Reading a GIY-YIG Interface, One Mutant at a Time

The surface this binder covers is a largely greasy patch, built from strand, helix and loop residues with a few acidic side chains among them. It belongs to a GIY-YIG domain-containing protein from Pseudomonadota. The binder is an 83-residue minibinder. Every structure here is modelled, and every effect on binding comes from a computed interface score, not an experiment.

Target sequence: MRERTPCVYILASRPRGTLYIGVTSDLPGRLYQHRNGVTAGFVARYNVQRLVYFETCEAMDGAIAREKQLKRWHREWKLNLIERANPEWNDLASGLGIAEPLSPGD

Starting binder sequence: MEELKKRLEELEKEVKELKKKVKPEGMPFPKYAIKLFYQQLEKIREAIEKGDKKRAEFYARKLKNMIDFVEKFVKRREELANQ

The predicted pose of the binder on its target:
Amino acid sequence: MRERTPCVYILASRPRGTLYIGVTSDLPGRLYQHRNGVTAGFVARYNVQRLVYFETCEAMDGAIAREKQLKRWHREWKLNLIERANPEWNDLASGLGIAEPLSPGD
Amino acid sequence: MEELKKRLEELEKEVKELKKKVKPEGMPFPKYAIKLFYQQLEKIREAIEKGDKKRAEFYARKLKNMIDFVEKFVKRREELANQ
Repeated sequence: MRERTPCVYILASRPRGTLYIGVTSDLPGRLYQHRNGVTAGFVARYNVQRLVYFETCEAMDGAIAREKQLKRWHREWKLNLIERANPEWNDLASGLGIAEPLSPGD
Repeated sequence: MEELKKRLEELEKEVKELKKKVKPEGMPFPKYAIKLFYQQLEKIREAIEKGDKKRAEFYARKLKNMIDFVEKFVKRREELANQ
């Protein structure tokens, strides 16, 4: 059974590049969808796939409120937030196992 | 399968050691990743119990790559904090 953890996350096309802010209760599943082209739109069109930042929240209401707040921020404030947590703009999805292919035999 | 059981024990040890380096009040990424590591350990254990060598090897490789990434991330953060 997959646990639900409300998250606000930020994707980037490259360090200090185009940013996408999203919310989900299933970050690994959502990233898998982004990476495998299941979700069309901004992420696919602009190749904004690096997971550069995320926060966990107690409830979806909190995650949604945080997402709205971050979307209103000046770009420089968002860049500073990311760089404080992830100064080298690593793609954090590698640490979550999202970039791996499906298991053999599936 | 005995080799895979040893591999599982080694991975469990690596996860525990990395967990000690990740502070509970620190950044969400390493903390969240540790949670996923335990899920991966369980998948490896289940595959071993079922005799599914290919799945066990796949999950073990995946977990090792995840651990290595997070260890490098944590180490690099410590290096940058000391500058």

In the starting model, two binder helices do most of the work. On helix 2, F29, Y32 and L36 cover target residues such as P28, F54 and L96, while K35 forms a salt bridge with target E3. On helix 3, M66, F69 and F73 meet the target's L92 to G97 stretch, and R76 pairs with target E88. Each mutant below is built on the running best, which at first is this starting design.

1. Could you tell me whether A to K at position 33, R to Q at position 55 and F to Q at position 58 together improve the binder's affinity for the target?
Result: No, affinity is predicted to drop sharply, so the running best stays. A33, on helix 2, only grazes target G95 and L96; R55 and F58, on helix 3, have no steady contact. With the mutations, the model finds no trustworthy placement. A charged lysine beside greasy L96 may be part of the problem.

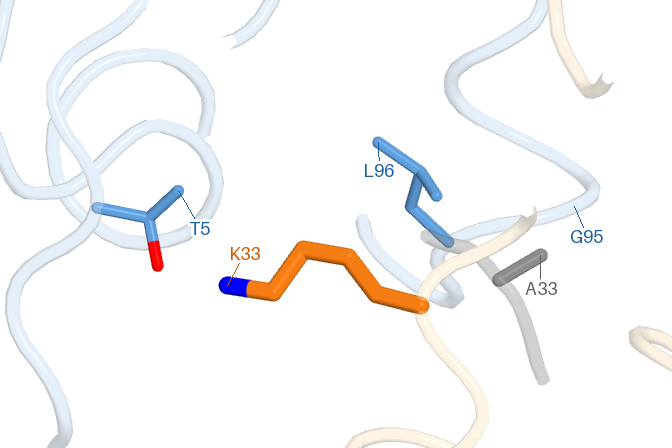
A to K at position 33, laid onto the earlier pose, with the old side chain in gray, the new one in orange and target residues T5, G95 and L96 in blue. Each close-up shows one of several predicted models, with close polar atoms joined by dashes; the text goes by what most predictions agree on, which may be fewer bonds.

2. What's the binding verdict on F to K at position 29, F to Y at position 73 and R to G at position 77?
Result: Unfavorable: much weaker predicted binding, and the running best is kept. F29 on helix 2 covers target F54, L92, G95 and L96; on helix 3, F73 rests on L92 and R77 on P87. The mutant has no reliable pose. Swapping a large aromatic for a charged chain at 29 probably costs greasy contact, though the three changes can't be separated.

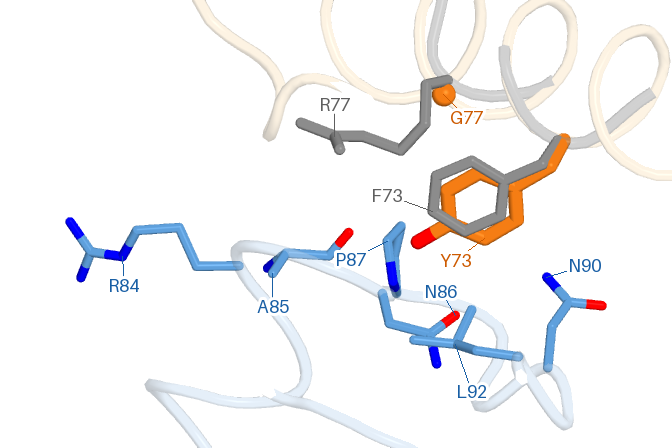
F to Y at position 73 and R to G at position 77, laid onto the earlier pose, near target residues R84, A85, N86, P87, N90 and L92.

3. Is the mutant with R to M at position 55, Y to T at position 59 and R to Y at position 76 predicted to be the better binder?
Result: No, it is predicted far worse, and the running best is unchanged. All three sit on helix 3. R55 and Y59 touch nothing steadily, but R76 holds a salt bridge with target E88. The new model is not confident enough to show what replaces it. Tyrosine carries no positive charge for E88, a likely handicap.

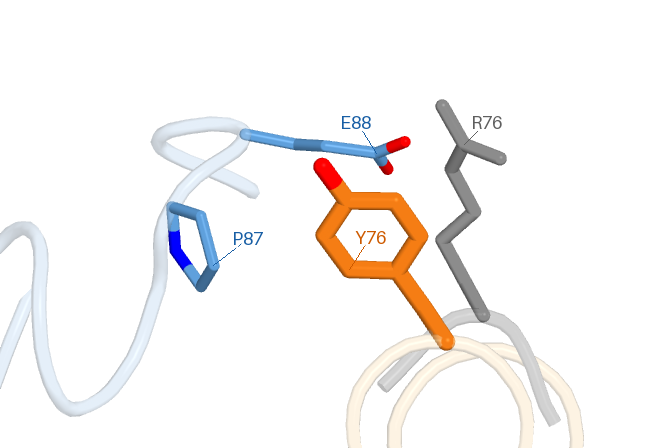
R to Y at position 76, shown with target residues P87 and E88.

4. For a report, a short answer please: what is the expected effect on binding of P to T at position 28, F to Q at position 29 and A to F at position 33?
Result: Expected to enhance binding, so this mutant becomes the running best. All three are on helix 2. Position 28 stays peripheral, shifting from a light touch on target F54 and E55 to one on T56. Q29 gives up L92, G95 and L96 but keeps F54 and hydrogen-bonds to its backbone. F33 now covers F54, G95 and L96, where A33 merely brushed the last two. The larger aromatic plausibly fills space that alanine left open.

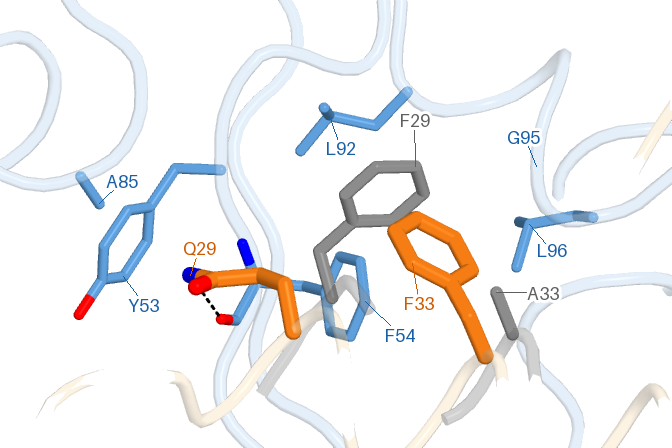
F to Q at position 29 and A to F at position 33, with target residues Y53, F54, A85, L92, G95 and L96.

5. Do F to R at position 37, Y to F at position 38 and Q to E at position 39 leave binding intact?
Result: No, they are predicted to impair it badly, and the running best stands. On helix 2, F37 grazes target G95, and R37 gains a hydrogen bond to that residue's backbone. Position 38 has no steady contact either way. Q39 sits lightly against R2 and E3; E39 brings a second negative charge near E3, and that repulsion may outweigh the gain at 37.

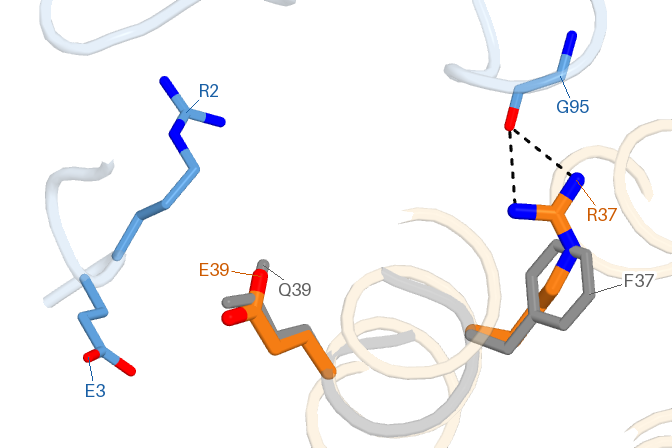
F to R at position 37 and Q to E at position 39, beside target residues R2, E3 and G95.

6. What happens to binding if we go with F to A at position 33, K to D at position 53 and R to K at position 55?
Result: It is predicted to get much weaker; the running best is retained. F33 on helix 2 covers target F54, G95 and L96, but A33 only skims L96. On helix 3, position 53 makes no steady contact before or after, while R55 loses its contact with P104 on becoming lysine. Lost aromatic bulk at 33 is the likeliest cost.

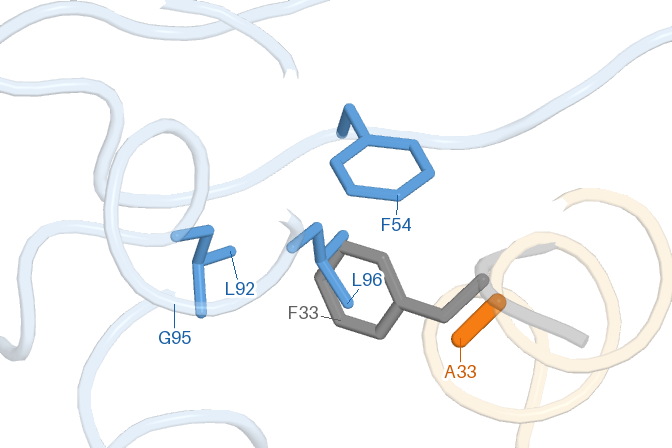
F to A at position 33, with target residues F54, L92, G95 and L96.

7. Would Q to F at position 29, Y to L at position 59 and R to L at position 77 improve this binder's affinity for the target?
Result: No, a large drop is predicted, and the running best holds. Q29 on helix 2 contacts target F54 and bonds to its backbone. On helix 3, Y59 is idle and R77 lies against A85. The mutant's pose can't be trusted, so its contacts explain little. Phenylalanine lacks the polar side chain behind Q29's hydrogen bond, which may matter.

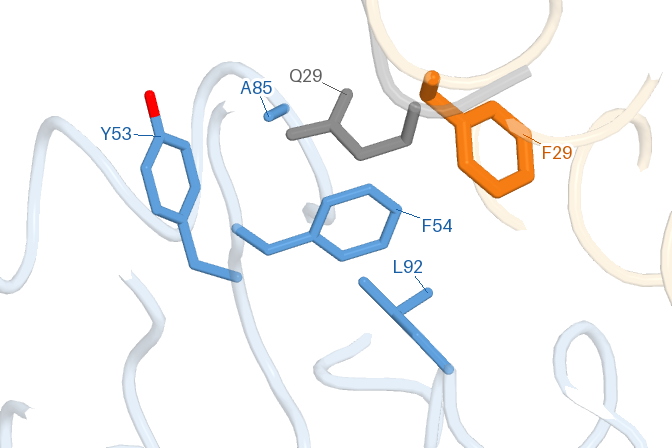
Q to F at position 29, laid onto the earlier pose, near target residues Y53, F54, A85 and L92.

8. What's the verdict on F to V at position 33, K to H at position 35 and M to H at position 66?
Result: Unfavorable: far weaker binding is predicted, leaving the running best in place. On helix 2, F33 covers target F54, G95 and L96, and K35 pairs with E3 and hydrogen-bonds to T5. On helix 3, M66 lies along G95, L96 and G97. No dependable pose survives. Valine is smaller than phenylalanine, and histidine is a less dependable positive charge than lysine.

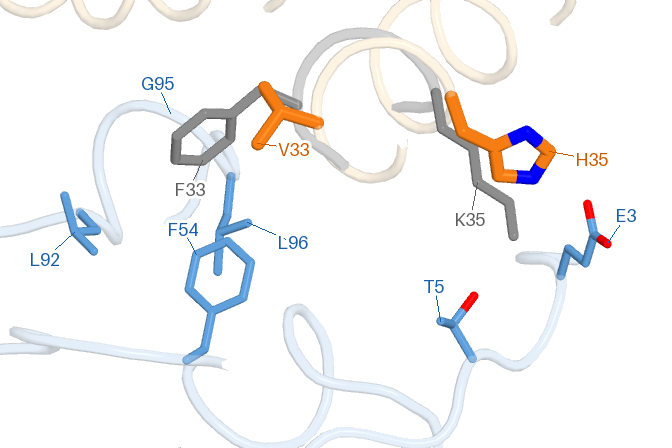
F to V at position 33 and K to H at position 35, laid onto the earlier pose, with target residues E3, T5, F54, L92, G95 and L96.

9. Is the K to A at position 54, K to R at position 62, M to F at position 66 mutant the better binder?
Result: No, the prediction is far worse, and the running best remains. All three are on helix 3: K54 touches target P104, K62 touches G97, and M66 spans G95 to G97. The model loses its confident placement. Phenylalanine is bulkier and stiffer than methionine, so a poor fit at 66 is possible but not isolated.

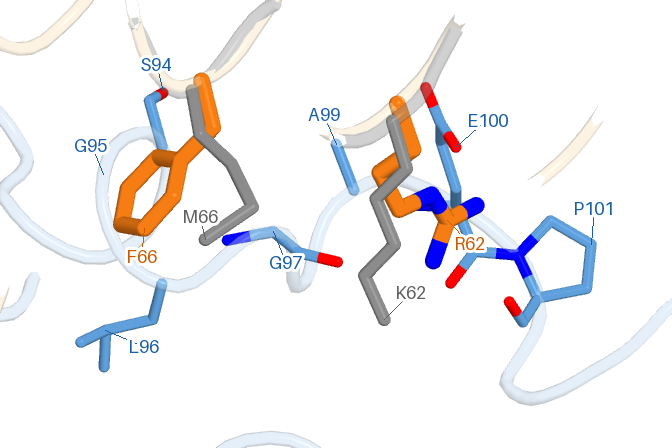
M to F at position 66 and K to R at position 62, laid onto the earlier pose, near target residues S94, G95, L96, G97, A99, E100 and P101.

10. In brief, what is the expected effect of G to T at position 26, F to H at position 37 and R to L at position 77?
Result: Expected to enhance binding; this is the new running best. Position 26, in the loop before helix 2, has no steady contact before or after. H37 on helix 2 gives up F37's faint touch on target G95. On helix 3, L77 moves from A85 to P87, and a greasy side chain suits that surface. Elsewhere F33 reaches L92 and Q39 hydrogen-bonds to E3, while L36 loses P28.

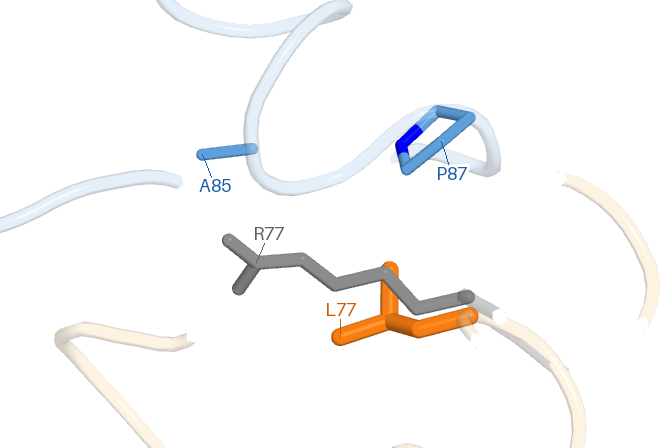
R to L at position 77, with target residues A85 and P87.

11. Do Y to N at position 59, V to T at position 70 and F to Y at position 73 leave binding intact?
Result: Yes, and they are predicted to improve it, so the running best moves on again. All are on helix 3. Y59 and V70 make only slight contact with target D106 and G95, and their replacements make none. Y73 leaves N86, keeps L92 and hydrogen-bonds to the backbone of A85. That added polar contact is a plausible benefit, offered by a hydroxyl that phenylalanine lacks.

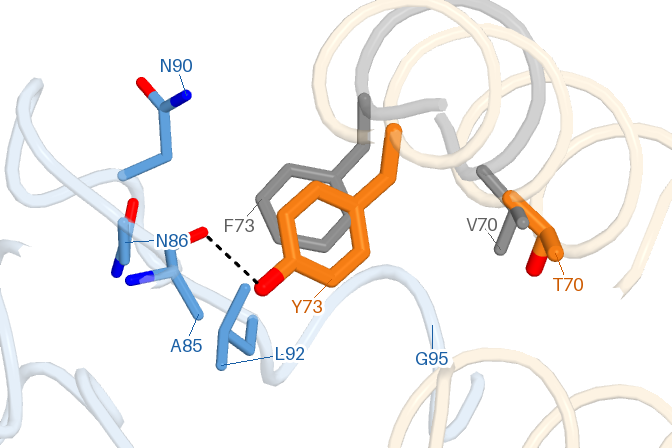
F to Y at position 73 and V to T at position 70, near target residues A85, N86, N90, L92 and G95.

12. What happens to binding with F to G at position 33, F to H at position 69 and L to F at position 77?
Result: It is predicted to weaken severely, and the running best stays. G33 on helix 2 loses target F54, G95 and L96 altogether. On helix 3, H69 keeps S94 but drops L92 and G95, while F77 still rests on A85. The R76 salt bridge with E88 goes too. Less greasy surface at 33 and 69 is the simplest reading.

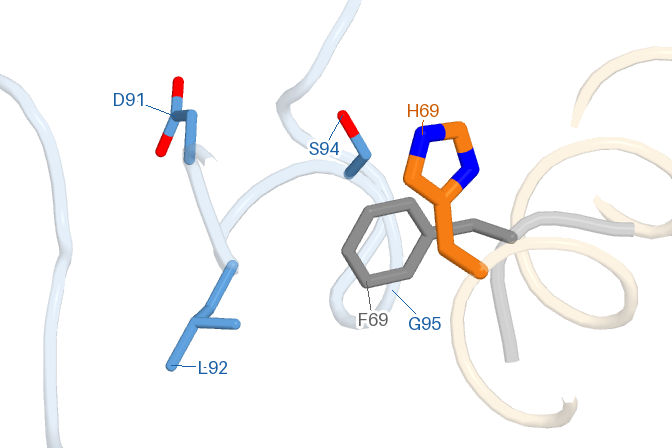
F to H at position 69, with target residues D91, L92, S94 and G95.

13. Does swapping Y to S at position 32, F to S at position 33 and K to R at position 35 raise the binder's affinity?
Result: No, affinity is predicted to fall steeply; the running best is kept. All sit on helix 2. Y32 covers target T5, F54, T56 and L96, F33 covers F54, G95 and L96, and K35 serves E3 and T5. The mutant has no convincing pose. Two small serines can't replace two aromatics, while arginine at least keeps the positive charge.

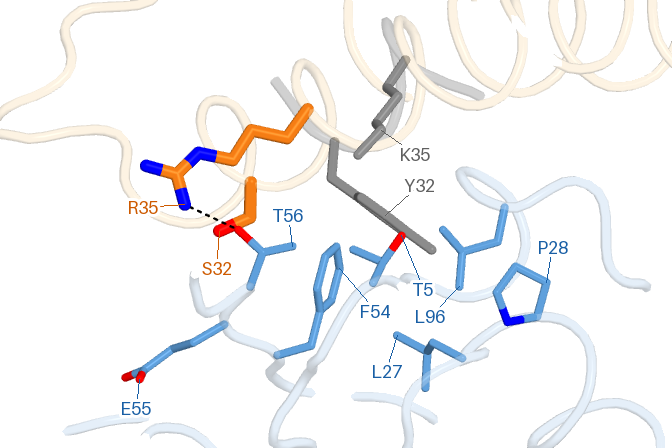
Y to S at position 32 and K to R at position 35, near target residues T5, L27, P28, F54, E55, T56 and L96.

14. What's the binding verdict on Q to W at position 29, M to T at position 66 and R to Y at position 76?
Result: Unfavorable: much weaker predicted binding, with no change to the running best. Q29 on helix 2 bonds to the backbone of target F54; on helix 3, M66 lies on L96 and G97, and R76 pairs with E88. Placement becomes uncertain in the mutant. Tyrosine again removes the positive charge facing E88, one likely cost among three changes.

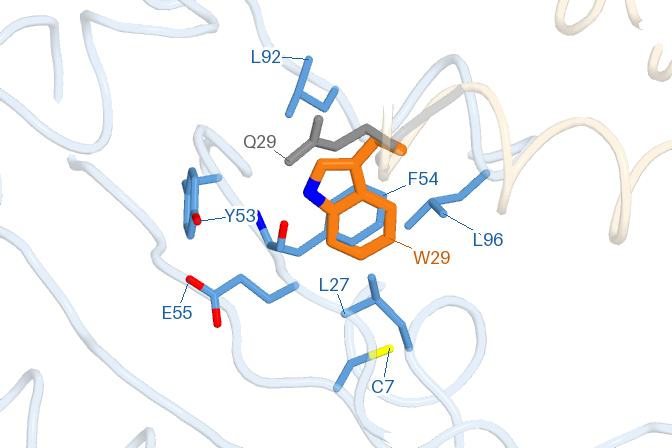
Q to W at position 29, laid onto the earlier pose, with target residues C7, L27, Y53, F54, E55, L92 and L96.

15. Is the mutant carrying F to L at position 33, K to E at position 62 and L to F at position 77 predicted to bind better?
Result: No, it is predicted far worse, so the running best stands. L33 on helix 2 keeps target F54 and G95 but loses L96. On helix 3, E62 only brushes G97 and I98, and F77 stays on A85. Y73's bond to A85 and R76's salt bridge with E88 also vanish. Leucine's smaller, non-aromatic side chain may contribute.

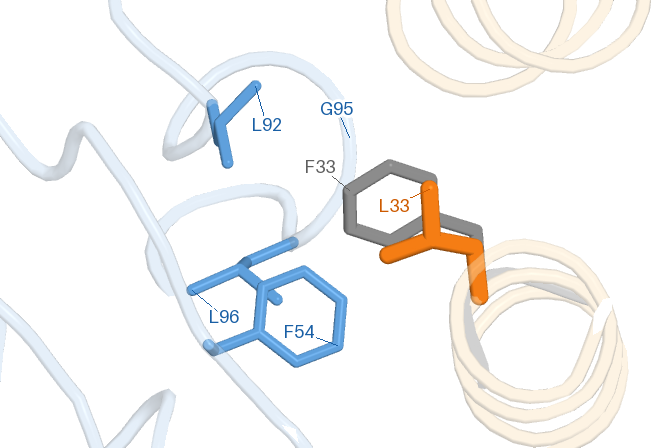
F to L at position 33, with target residues F54, L92, G95 and L96.

16. And for the report, what is the expected effect of F to Y at position 33, K to H at position 35 and F to N at position 69?
Result: Expected to diminish binding, though less drastically than a collapse; the running best is kept. Y33 on helix 2 retains F33's target contacts and adds a hydrogen bond to the backbone of L92. H35 keeps E3 but loses the salt bridge and the bond to T5. On helix 3, N69 bonds to S94's backbone but abandons L92 and G95. Small, polar asparagine probably covers this greasy spot poorly.

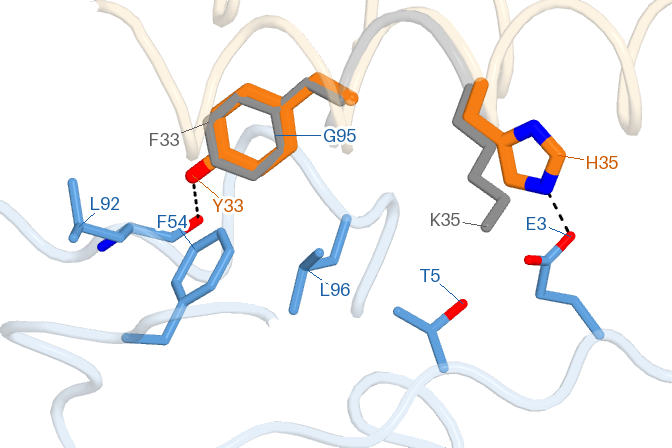
F to Y at position 33 and K to H at position 35, near target residues E3, T5, F54, L92, G95 and L96.

The overall best is therefore the mutant from question 11, predicted to bind far more strongly than the starting design. It carries T26, T28, Q29, F33, H37, N59, T70, Y73 and L77.

Final binder sequence: MEELKKRLEELEKEVKELKKKVKPETMTQPKYFIKLHYQQLEKIREAIEKGDKKRAEFNARKLKNMIDFTEKYVKRLEELANQ

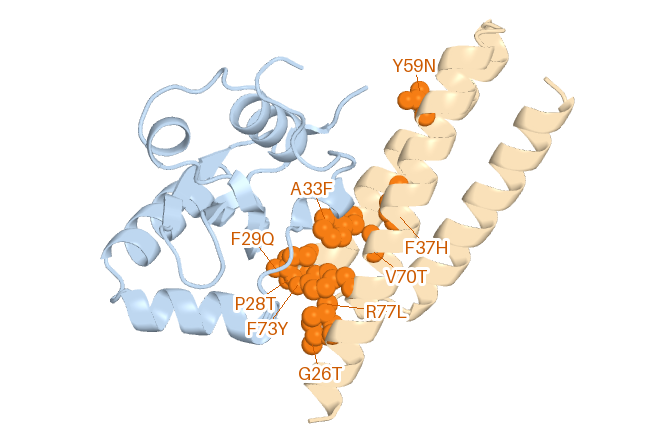
The whole final complex, target in pale blue and binder in pale orange, with side chains that differ from the start as orange spheres.

What does this target want from a binder? The predictions favor a greasy, aromatic core: Y32 and F33 over target F54 and L96, and F69 over L92 and G95. At 33, every replacement for phenylalanine sits in a losing mutant, even tyrosine, which keeps the contacts; none was tested alone. M66 looks similarly hard to replace, since histidine, phenylalanine and threonine all appear in losing company.

Around that core, they favor positive charge facing the target's acids: K35 toward E3 and R76 toward E88. Polar groups help most plausibly where they reach backbone while keeping greasy contact, as Q29 does at F54 and Y73 at A85. L77 suits the A85 and P87 surface, although leucine there also appeared in one losing mutant.

What to avoid, with the same caution about combined changes: shrinking 33, making 69 small or polar, removing the charge at 35 or 76, and adding negative charge near E3. Positions with little contact, such as 26, 59 and 70, seem freer to vary.